How does a binder hold a surface where acidic loops lie beside exposed hydrophobic side chains? Carboxylates are costly to take out of water unless they find polar partners, while nonpolar patches need a cover of matching shape. This site, on a gamma-glutamylcyclotransferase AIG2-like domain-containing protein from Gammaproteobacteria, poses both problems to a nanobody. All structures and binding effects here are inferred by computation, not observed.

The target sequence: MNKPEYLYHGTRKKLELLNPTQGVGYGVADNERGVYAVSDRELAIPFAISYRPLGDGAIFSVETSKRPPQIVLKDTDVDWNQVGYVYKVSSETFEQIDSEQWLSRVPVKPLEAEEIKPESYRGWIVYKSEI

The starting nanobody: QLQLVESGGGLVQAGGSLRLSCTASGRSRRMGWFRQGPGKEREFVALIRVFNGKTYYADSVKGRFTISRDNAKNTLYLQMNSLKSEDTAVYYCAAQQTLTRNGLLMDYWGKGTRVTVSS

Predicted starting complex, target first:
């Protein structure tokens, strides 16, 4: 209902400043440029996890109806040797774009950074079988 | 498990109109229409973000097609006007419930409804 005071941005990059980037979506118009963040810290964690390049038919998706969230993989895997980061940010410049996601069209300075070790989240992974 | 059921396909003359419907068994983040013409790959037609109603269209249908949604009925619509023979295709309703690192991934697909545009 109310705008949360803080949001969380998960990324594989160590950053001093979160700059707008091209979003992940369908088509150019759906891929809005910005800093993407979520209101639930646990939902940011999957975005801090590195993975093998996504070929045709590969899936890296986050099932958001469960807690902890499930990371669903098909024809790919986690890059277990790469740490990522979850940045806590002020919500001040963000607009809500869906039930969990928020977008800032301007750069955002992190308030806090949390290092994410993929090994700690092995229990969140669900591998889908190939047909 | 989200289920999507399309309806409203049929035969229509060029220049005519047709309205497709898709009833969803639950809510999602994005819903859209895709189509596959004879001998072609499946292609994007239109998309709506459920939260804020923002819409996106393929260039080939802008100004002729309108995507809309009835939130209360969880029903997605595609109003197709000024139909052309190249619009002949099976039209699929699709929905995204997960957050994905694949920008093109829709999680659920309907079985499709056929639209044939005759000259």
């Amino acid at each position: 209902m109310n705008k949360p005071e803080y949001l969380y941005h998960g990324t594989r990059k160590k950053l001093e400043l979160l700059n707008p980037t091209q979003g992940v979506g369908y088509g150019v118009a759906d891929n809005e440029r910005g800093v993407y963040a979520v209101s639930d810290r646990e939902l940011a964690i999957p975005f801090a996890i590195s993975y093998r390049p996504l070929g045709d038919g590969a899936i890296f998706s986050v099932e958001t109806s469960k807690r902890p969230p499930q990371i669903v993989l098909k024809d790919t895997d986690v890059d277990w040797n790469q740490v990522g980061y979850v940045y806590k940010v002020s919500s001040e410049t963000f607009e809500q774009i869906d039930s969990e996601q928020w977008l800032s069209r301007v750069p955002v300075k992190p308030l806090e950074a949390e290092e994410i070790k993929p090994e700690s989240y092995r229990g969140w992974i669900v591998y889908k079988s190939e047909i | 498990q989200l289920q999507l059921v399309e309806s409203g396909g049929g035969l229509v003359q060029a220049g005519g109109s047709l309205r497709l419907s898709c009833t969803a068994s639950g809510r999602s983040r994005r819903m859209g229409w895709f189509r596959q013409g004879p001998g072609k790959e499946r292609e994007f037609v239109a998309l709506i973000r459920v939260f804020n109603g923002k819409t996106y269209y393929a260039d080939s249908v802008k100004g002729r097609f309108t995507i809309s949604r009835d939130n209360a009925k969880n029903t997605l619509y595609l109003q197709m006007n000024s139909l052309k023979s190249e619009d002949t295709a099976v039209y699929y309703c699709a929905a995204q419930q997960t957050l994905t690192r694949n920008g093109l991934l829709m999680d659920y697909w309907g079985k499709g409804t056929r639209v044939t545009v005759s000259s």

Numbering runs sequentially along each chain, not by an antibody scheme. Each trial alters the incumbent, meaning the best design so far, and its changes carry forward only if predicted binding improves.

Is the R49->Y + K54->N variant predicted to bind more tightly than the starting design?

No, predicted binding is far weaker. Binder R49 forms a salt bridge with target D30 and a hydrogen bond to its backbone, while binder K54 pairs with target E32. The variant cannot be placed reliably. Removing two positive charges from beside an acidic loop is a plausible cause, though their shares cannot be separated.

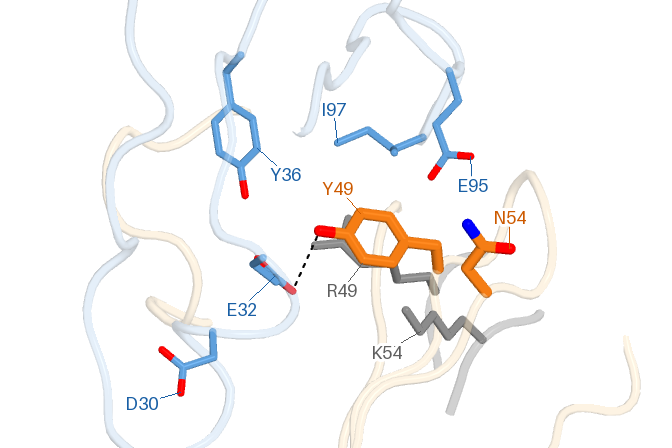
R49->Y + K54->N near target D30 and E32, with old side chains gray, new ones orange and target residues blue. Here and below, any dashes link polar atoms that lie close in one sampled model; the text goes by what most predictions agree on, which may be fewer bonds.

For Y56->K + R101->V, which way does computed binding move?

Downward: it deteriorates. Binder Y56 rests against target A29 and D30, and binder R101 lies along target F47, Y51 and F60, hydrogen bonding to the backbones of P46 and F60. No dependable pose emerges, so losing either the ring or the arginine's reach could be responsible.

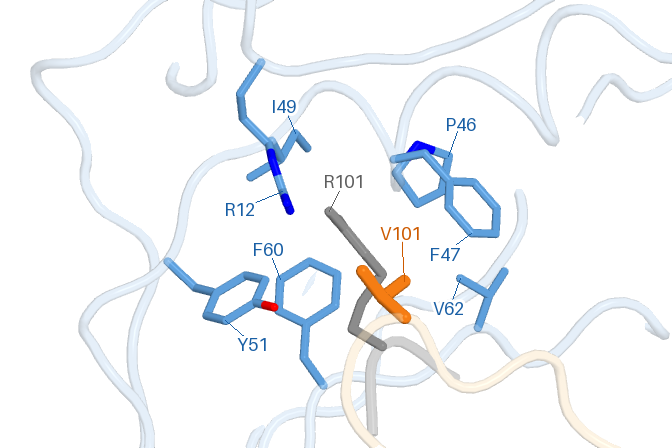
R101->V among target P46, F47, Y51 and F60.

Is R29->N predicted to strengthen or weaken binding?

It is predicted to weaken it. Binder R29 bridges to target D98 and E100 and hydrogen bonds to T64. The variant's placement is uncertain, but a short, neutral asparagine probably cannot serve both carboxylates.

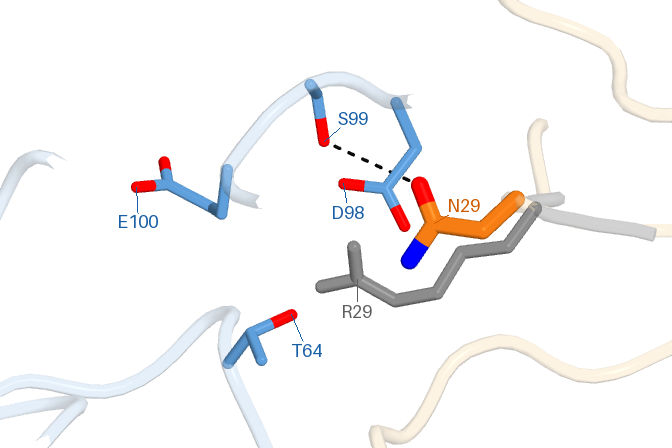
R29->N beside target T64, D98 and E100.

Should R49->K + Y56->T bind more tightly than the incumbent?

No, modelled binding is weaker. Binder R49 and Y56 both meet target D30, and where their replacements sit is unresolved. Lysine keeps the charge, so the loss may reflect arginine's broader hydrogen bonding, tyrosine's packing surface, or both.

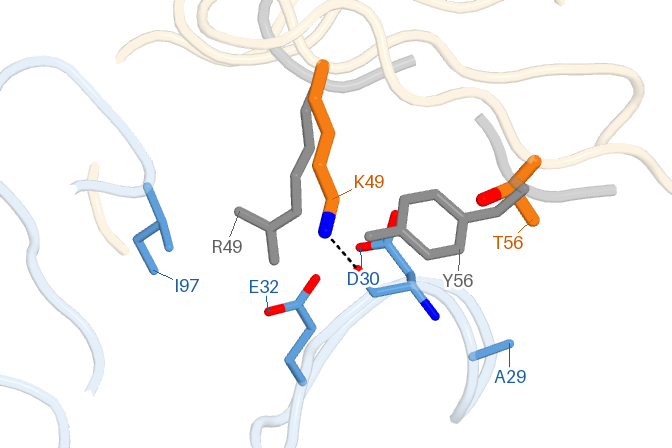
R49->K + Y56->T near target A29, D30 and E32.

In which direction does R49->H move predicted binding?

Steeply downward. The model settles on no clear complex. Histidine is shorter than arginine and mostly neutral, so it probably cannot preserve the salt bridge to target D30. Made alone, this change points to binder R49 itself as important.

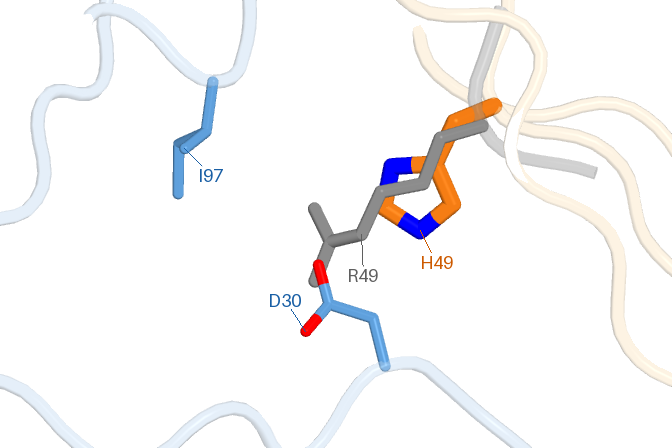
R49->H with target D30 and I97.

Would F51->V + R101->L strengthen or weaken binding?

The pair is predicted to weaken it greatly. Binder F51 covers the target loop from Q96 to S99, while binder R101 lies against the aromatic patch around target F47. Smaller branched side chains may fill both places poorly, but there is no trustworthy structure to check.

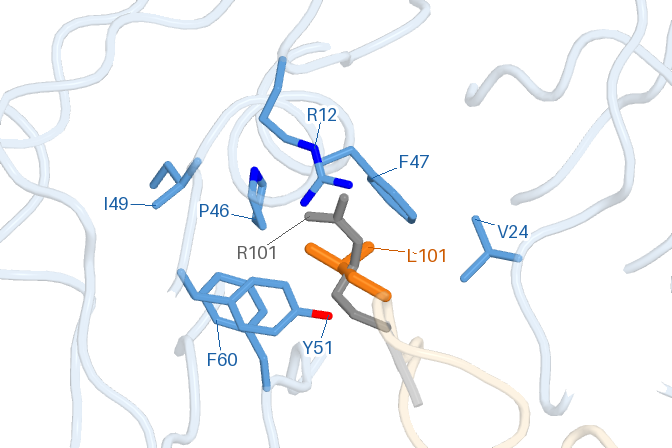
R101->L among target F47, Y51 and F60.

Does N52->P + Y56->R hold the target more tightly in the model?

No, computed binding is much weaker. Binder N52 only grazes target I97, whereas binder Y56 leans on target A29 and D30. Proline could distort the binder's loop, and arginine may replace the ring poorly. Without a reliable pose, both ideas remain conjecture.

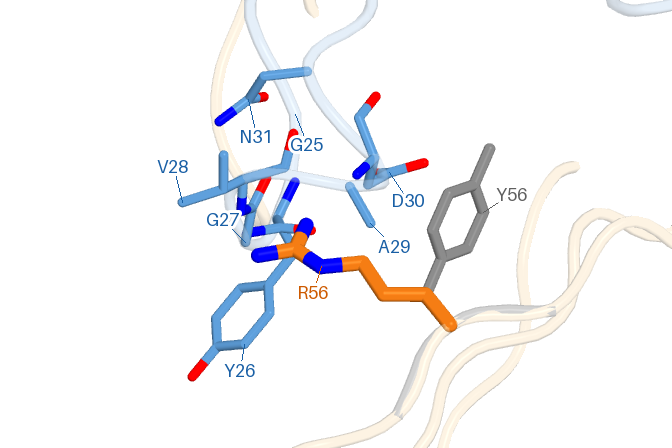
Y56->R near target A29, D30 and N31, with the variant laid onto the earlier design's pose.

For R101->M + N102->G, which way does predicted binding go?

Upward: it improves, and this variant becomes the incumbent. Binder R101 had been near the like charge of target R12, and binder N102 had hydrogen bonded to the target backbone at A58 and F60. In a shifted pose, M101 nestles against target Y36 and F47, while G102 makes little contact.

Elsewhere, binder R49 trades target D30 for E32, which binder R30 also engages. Flexible, nonpolar methionine may suit the aromatic patch, and glycine may let the loop rearrange, but neither can be credited alone.

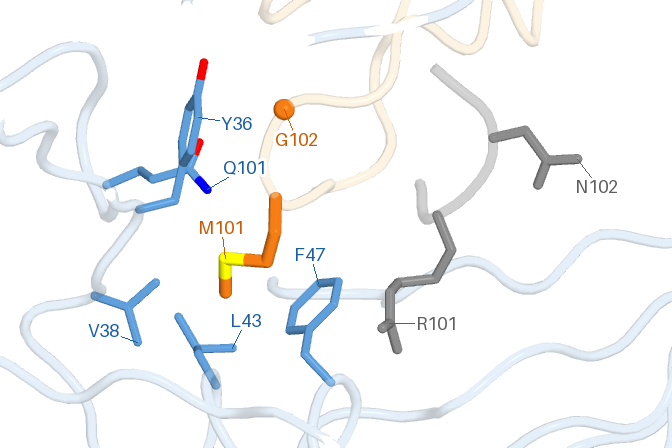
R101->M + N102->G near target Y36 and F47, with the old binder laid onto the new pose.

Is R29->K + L99->W expected to strengthen or weaken binding?

It is expected to weaken it sharply, and no convincing pose is found. Binder L99 fits among target L43, F47, T64 and Q101, where tryptophan may be too bulky. Lysine may also fail to reproduce binder R29's links to target T64, D98 and E100.

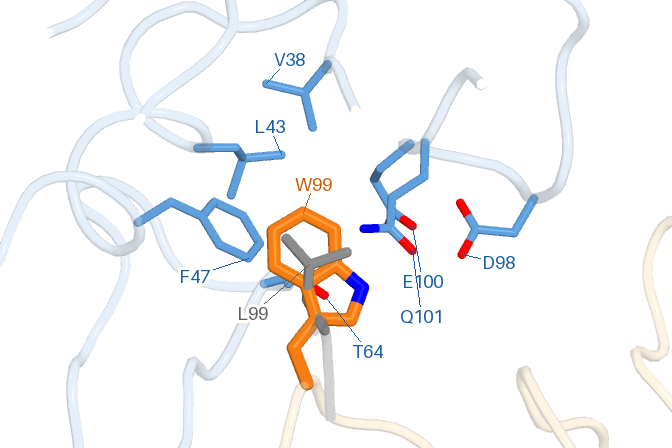
L99->W among target L43, F47, T64 and Q101.

Does L47->W + Y56->N bind more tightly than the incumbent?

Yes, it is predicted to, and both changes are kept. Binder L47 has no lasting target contact, but W47 reaches target D30 and E32 and hydrogen bonds to the D30 backbone. Binder N56 only brushes the loop, giving up tyrosine's packing on target N31 and E32 and its hydrogen bond to E32. The large indole may more than repay that loss, though the changes are not tested separately.

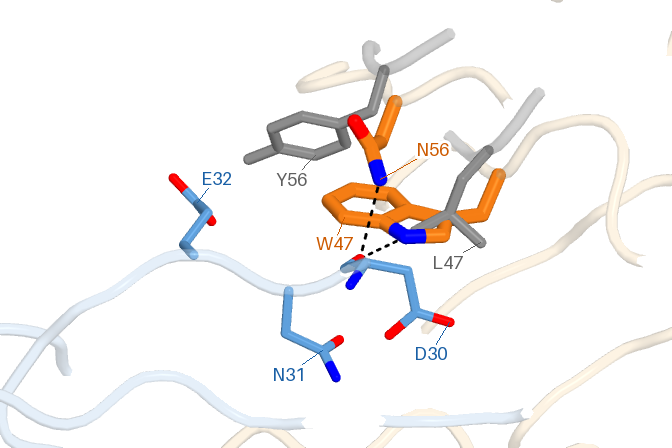
L47->W + Y56->N beside target D30, N31 and E32.

Where does F51->L + M101->P take computed binding?

Far downward. Binder L51 still touches target Q96, I97 and D98 but loses M1, and binder P101 meets target F47 and F60 instead of Y36 and F47. The pose moves, and binder W47 loses its hydrogen bond. A smaller cover at position 51 or a stiffened loop at 101 could explain this.

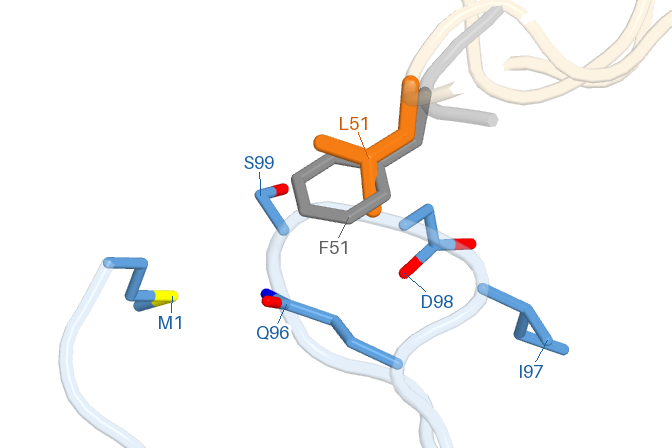
F51->L with target M1, Q96, I97 and D98.

Is K54->N predicted to strengthen or weaken binding?

It is predicted to strengthen it, and joins the incumbent. Binder K54 merely lies against target E32, whereas N54 hydrogen bonds to both N31 and E32. Binder R30 gains salt bridges to target D30 and E32, although binder W47 loses its hydrogen bond.

A short amide seems to fit this loop better than a long cation. The same change accompanied R49->Y in the first trial, which casts suspicion on that tyrosine, though the surrounding design differed.

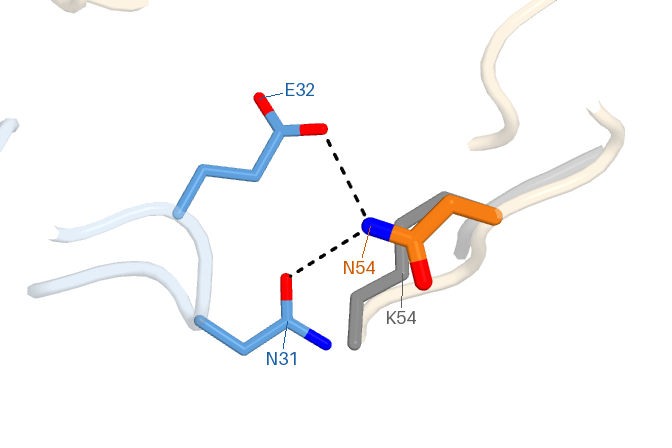
K54->N beside target N31 and E32.

Is R49->Q + F51->Y a tighter binder in the model?

No, predicted binding is far weaker. Binder R49 packs against target E32 and I97 and pairs with the E32 charge, while Q49 hardly reaches either. Binder Y51 adds a hydrogen bond to target Q96 but leaves S99. Binder R30 also loses target E32, so leaving that carboxylate without either arginine is a likely cost.

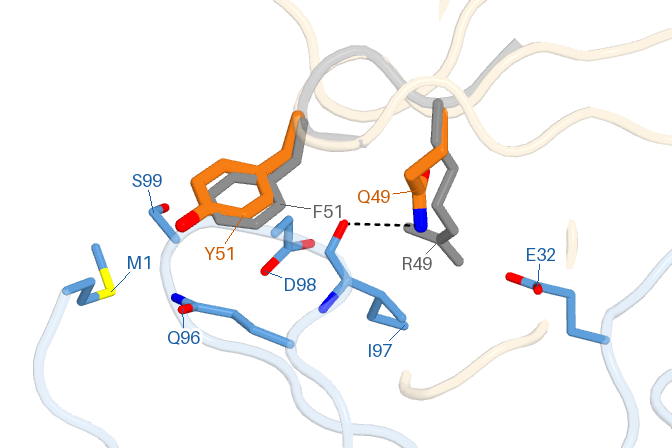
R49->Q + F51->Y near target E32, Q96 and I97.

On this incumbent, which way does R49->H move modelled binding?

Sharply downward. Binder H49 hydrogen bonds to target E32 and still touches I97, but the salt bridge is gone, the pose shifts, and binder R30 loses its own bridge to E32. Histidine has now fared badly in two backgrounds, suggesting that this position needs arginine's charge and length.

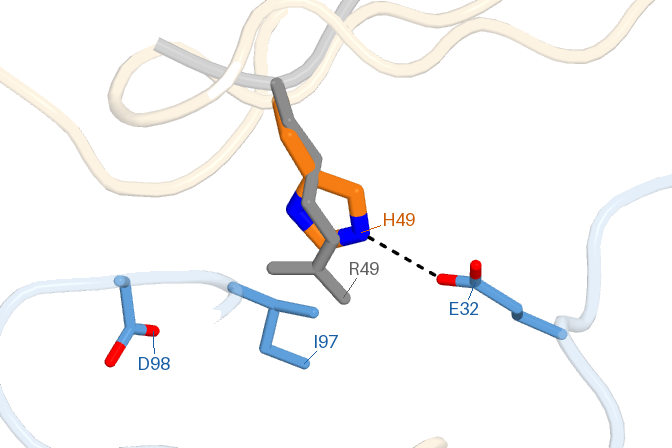
R49->H with target E32, I97 and D98.

Would N54->Y + G103->D strengthen or weaken binding?

The prediction is a large weakening. Binder Y54 rests on target E32 without asparagine's hydrogen bonds, and in the altered pose binder T55 loses its backbone bond to target N31. Binder D103 barely meets target V24 and Y51. The lost bonds may be to blame, as may adding an acid near an acidic site.

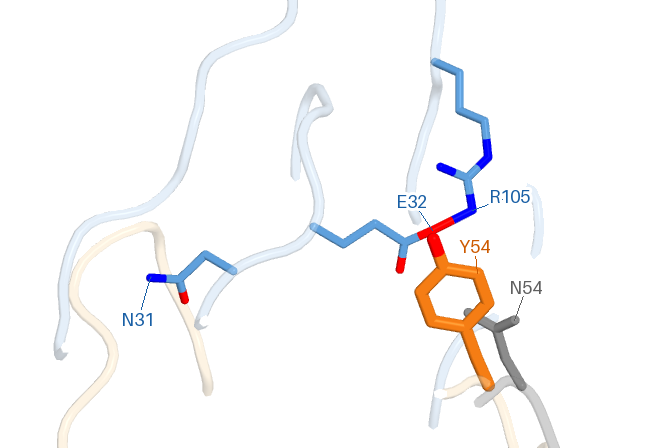
N54->Y near target N31, E32 and R105.

Should F51->N + T100->N bind more tightly than the incumbent?

No, computed binding is much weaker. Of the target stretch from Q96 to S99, binder N51 retains only D98. The backbone hydrogen bond between binder T100 and target Q101 disappears, and binder M106 and W109 release target Y26. A small polar side chain probably cannot replace the phenyl ring's coverage, although position 100 may contribute.

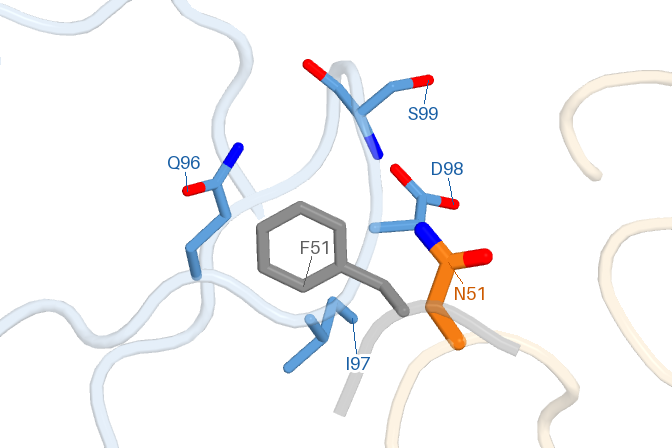
F51->N along target Q96, I97, D98 and S99.

For F51->R + T55->Q, in which direction does predicted binding go?

Strongly downward, with no credible placement of the binder. Arginine might seem suited to target D98 and E100, but it replaces a ring that also covers nonpolar target I97. Binder T55 reaches target N31 through a backbone hydrogen bond, so the contacts say little about glutamine's part.

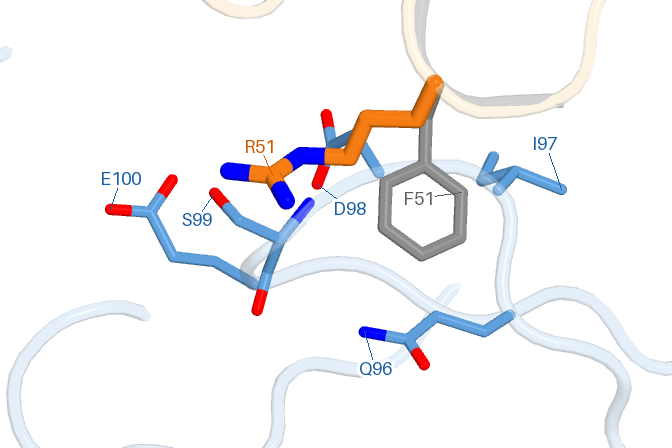
F51->R near target I97, D98 and E100, with the variant laid onto the earlier design's pose.

Is R49->K + G102->K predicted to strengthen or weaken binding?

It is predicted to weaken it severely. Binder K49 gives up target E32 and I97 and only skims D30. Binder K102, replacing a glycine with little contact, engages target Y51, A58 and F60 as the pose shifts. These gains apparently cannot offset the losses, which include binder R30's salt bridges to target D30 and E32.

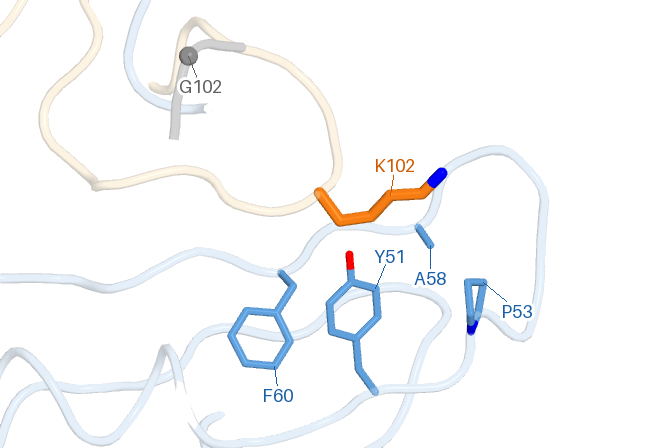
G102->K near target Y51, A58 and F60, with the old binder laid onto the new pose.

Which design comes out best?

It carries L47->W + K54->N + Y56->N + R101->M + N102->G. It is predicted to bind far better than the start, and its interface is confidently modelled.

Its sequence: QLQLVESGGGLVQAGGSLRLSCTASGRSRRMGWFRQGPGKEREFVAWIRVFNGNTNYADSVKGRFTISRDNAKNTLYLQMNSLKSEDTAVYYCAAQQTLTMGGLLMDYWGKGTRVTVSS

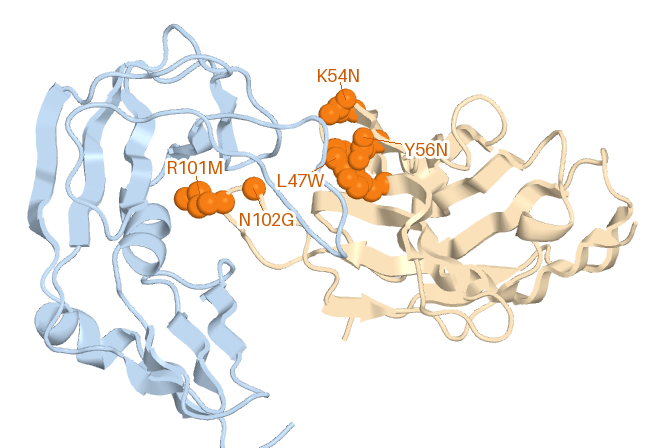
The final complex, with the target pale blue, the binder pale orange and side chains that differ from the start as orange spheres.

What does this target want from a binder?

The predictions favor arginines facing its acidic loops: binder R29 at target D98 and E100, binder R30 at target D30 and E32, and binder R49 at target E32. Single changes support R29 and especially R49, as well as binder N54, whose short amide hydrogen bonds to target N31 and E32.

They also favor fitted hydrophobic cover: binder F51 over target Q96 to S99, binder L99 against target L43 and F47, and binder F34, L104, M106 and W109 around target Y26. Binder M101 with G102, at target Y36 and F47, and binder W47 with N56, along target D30 to E32, are supported only as pairs.

The predictions disfavor replacing R49, even with lysine. They also discourage replacing F51, enlarging L99 or putting proline into the binder's contact loops, although those warnings, like the one about lysine, come from combined changes.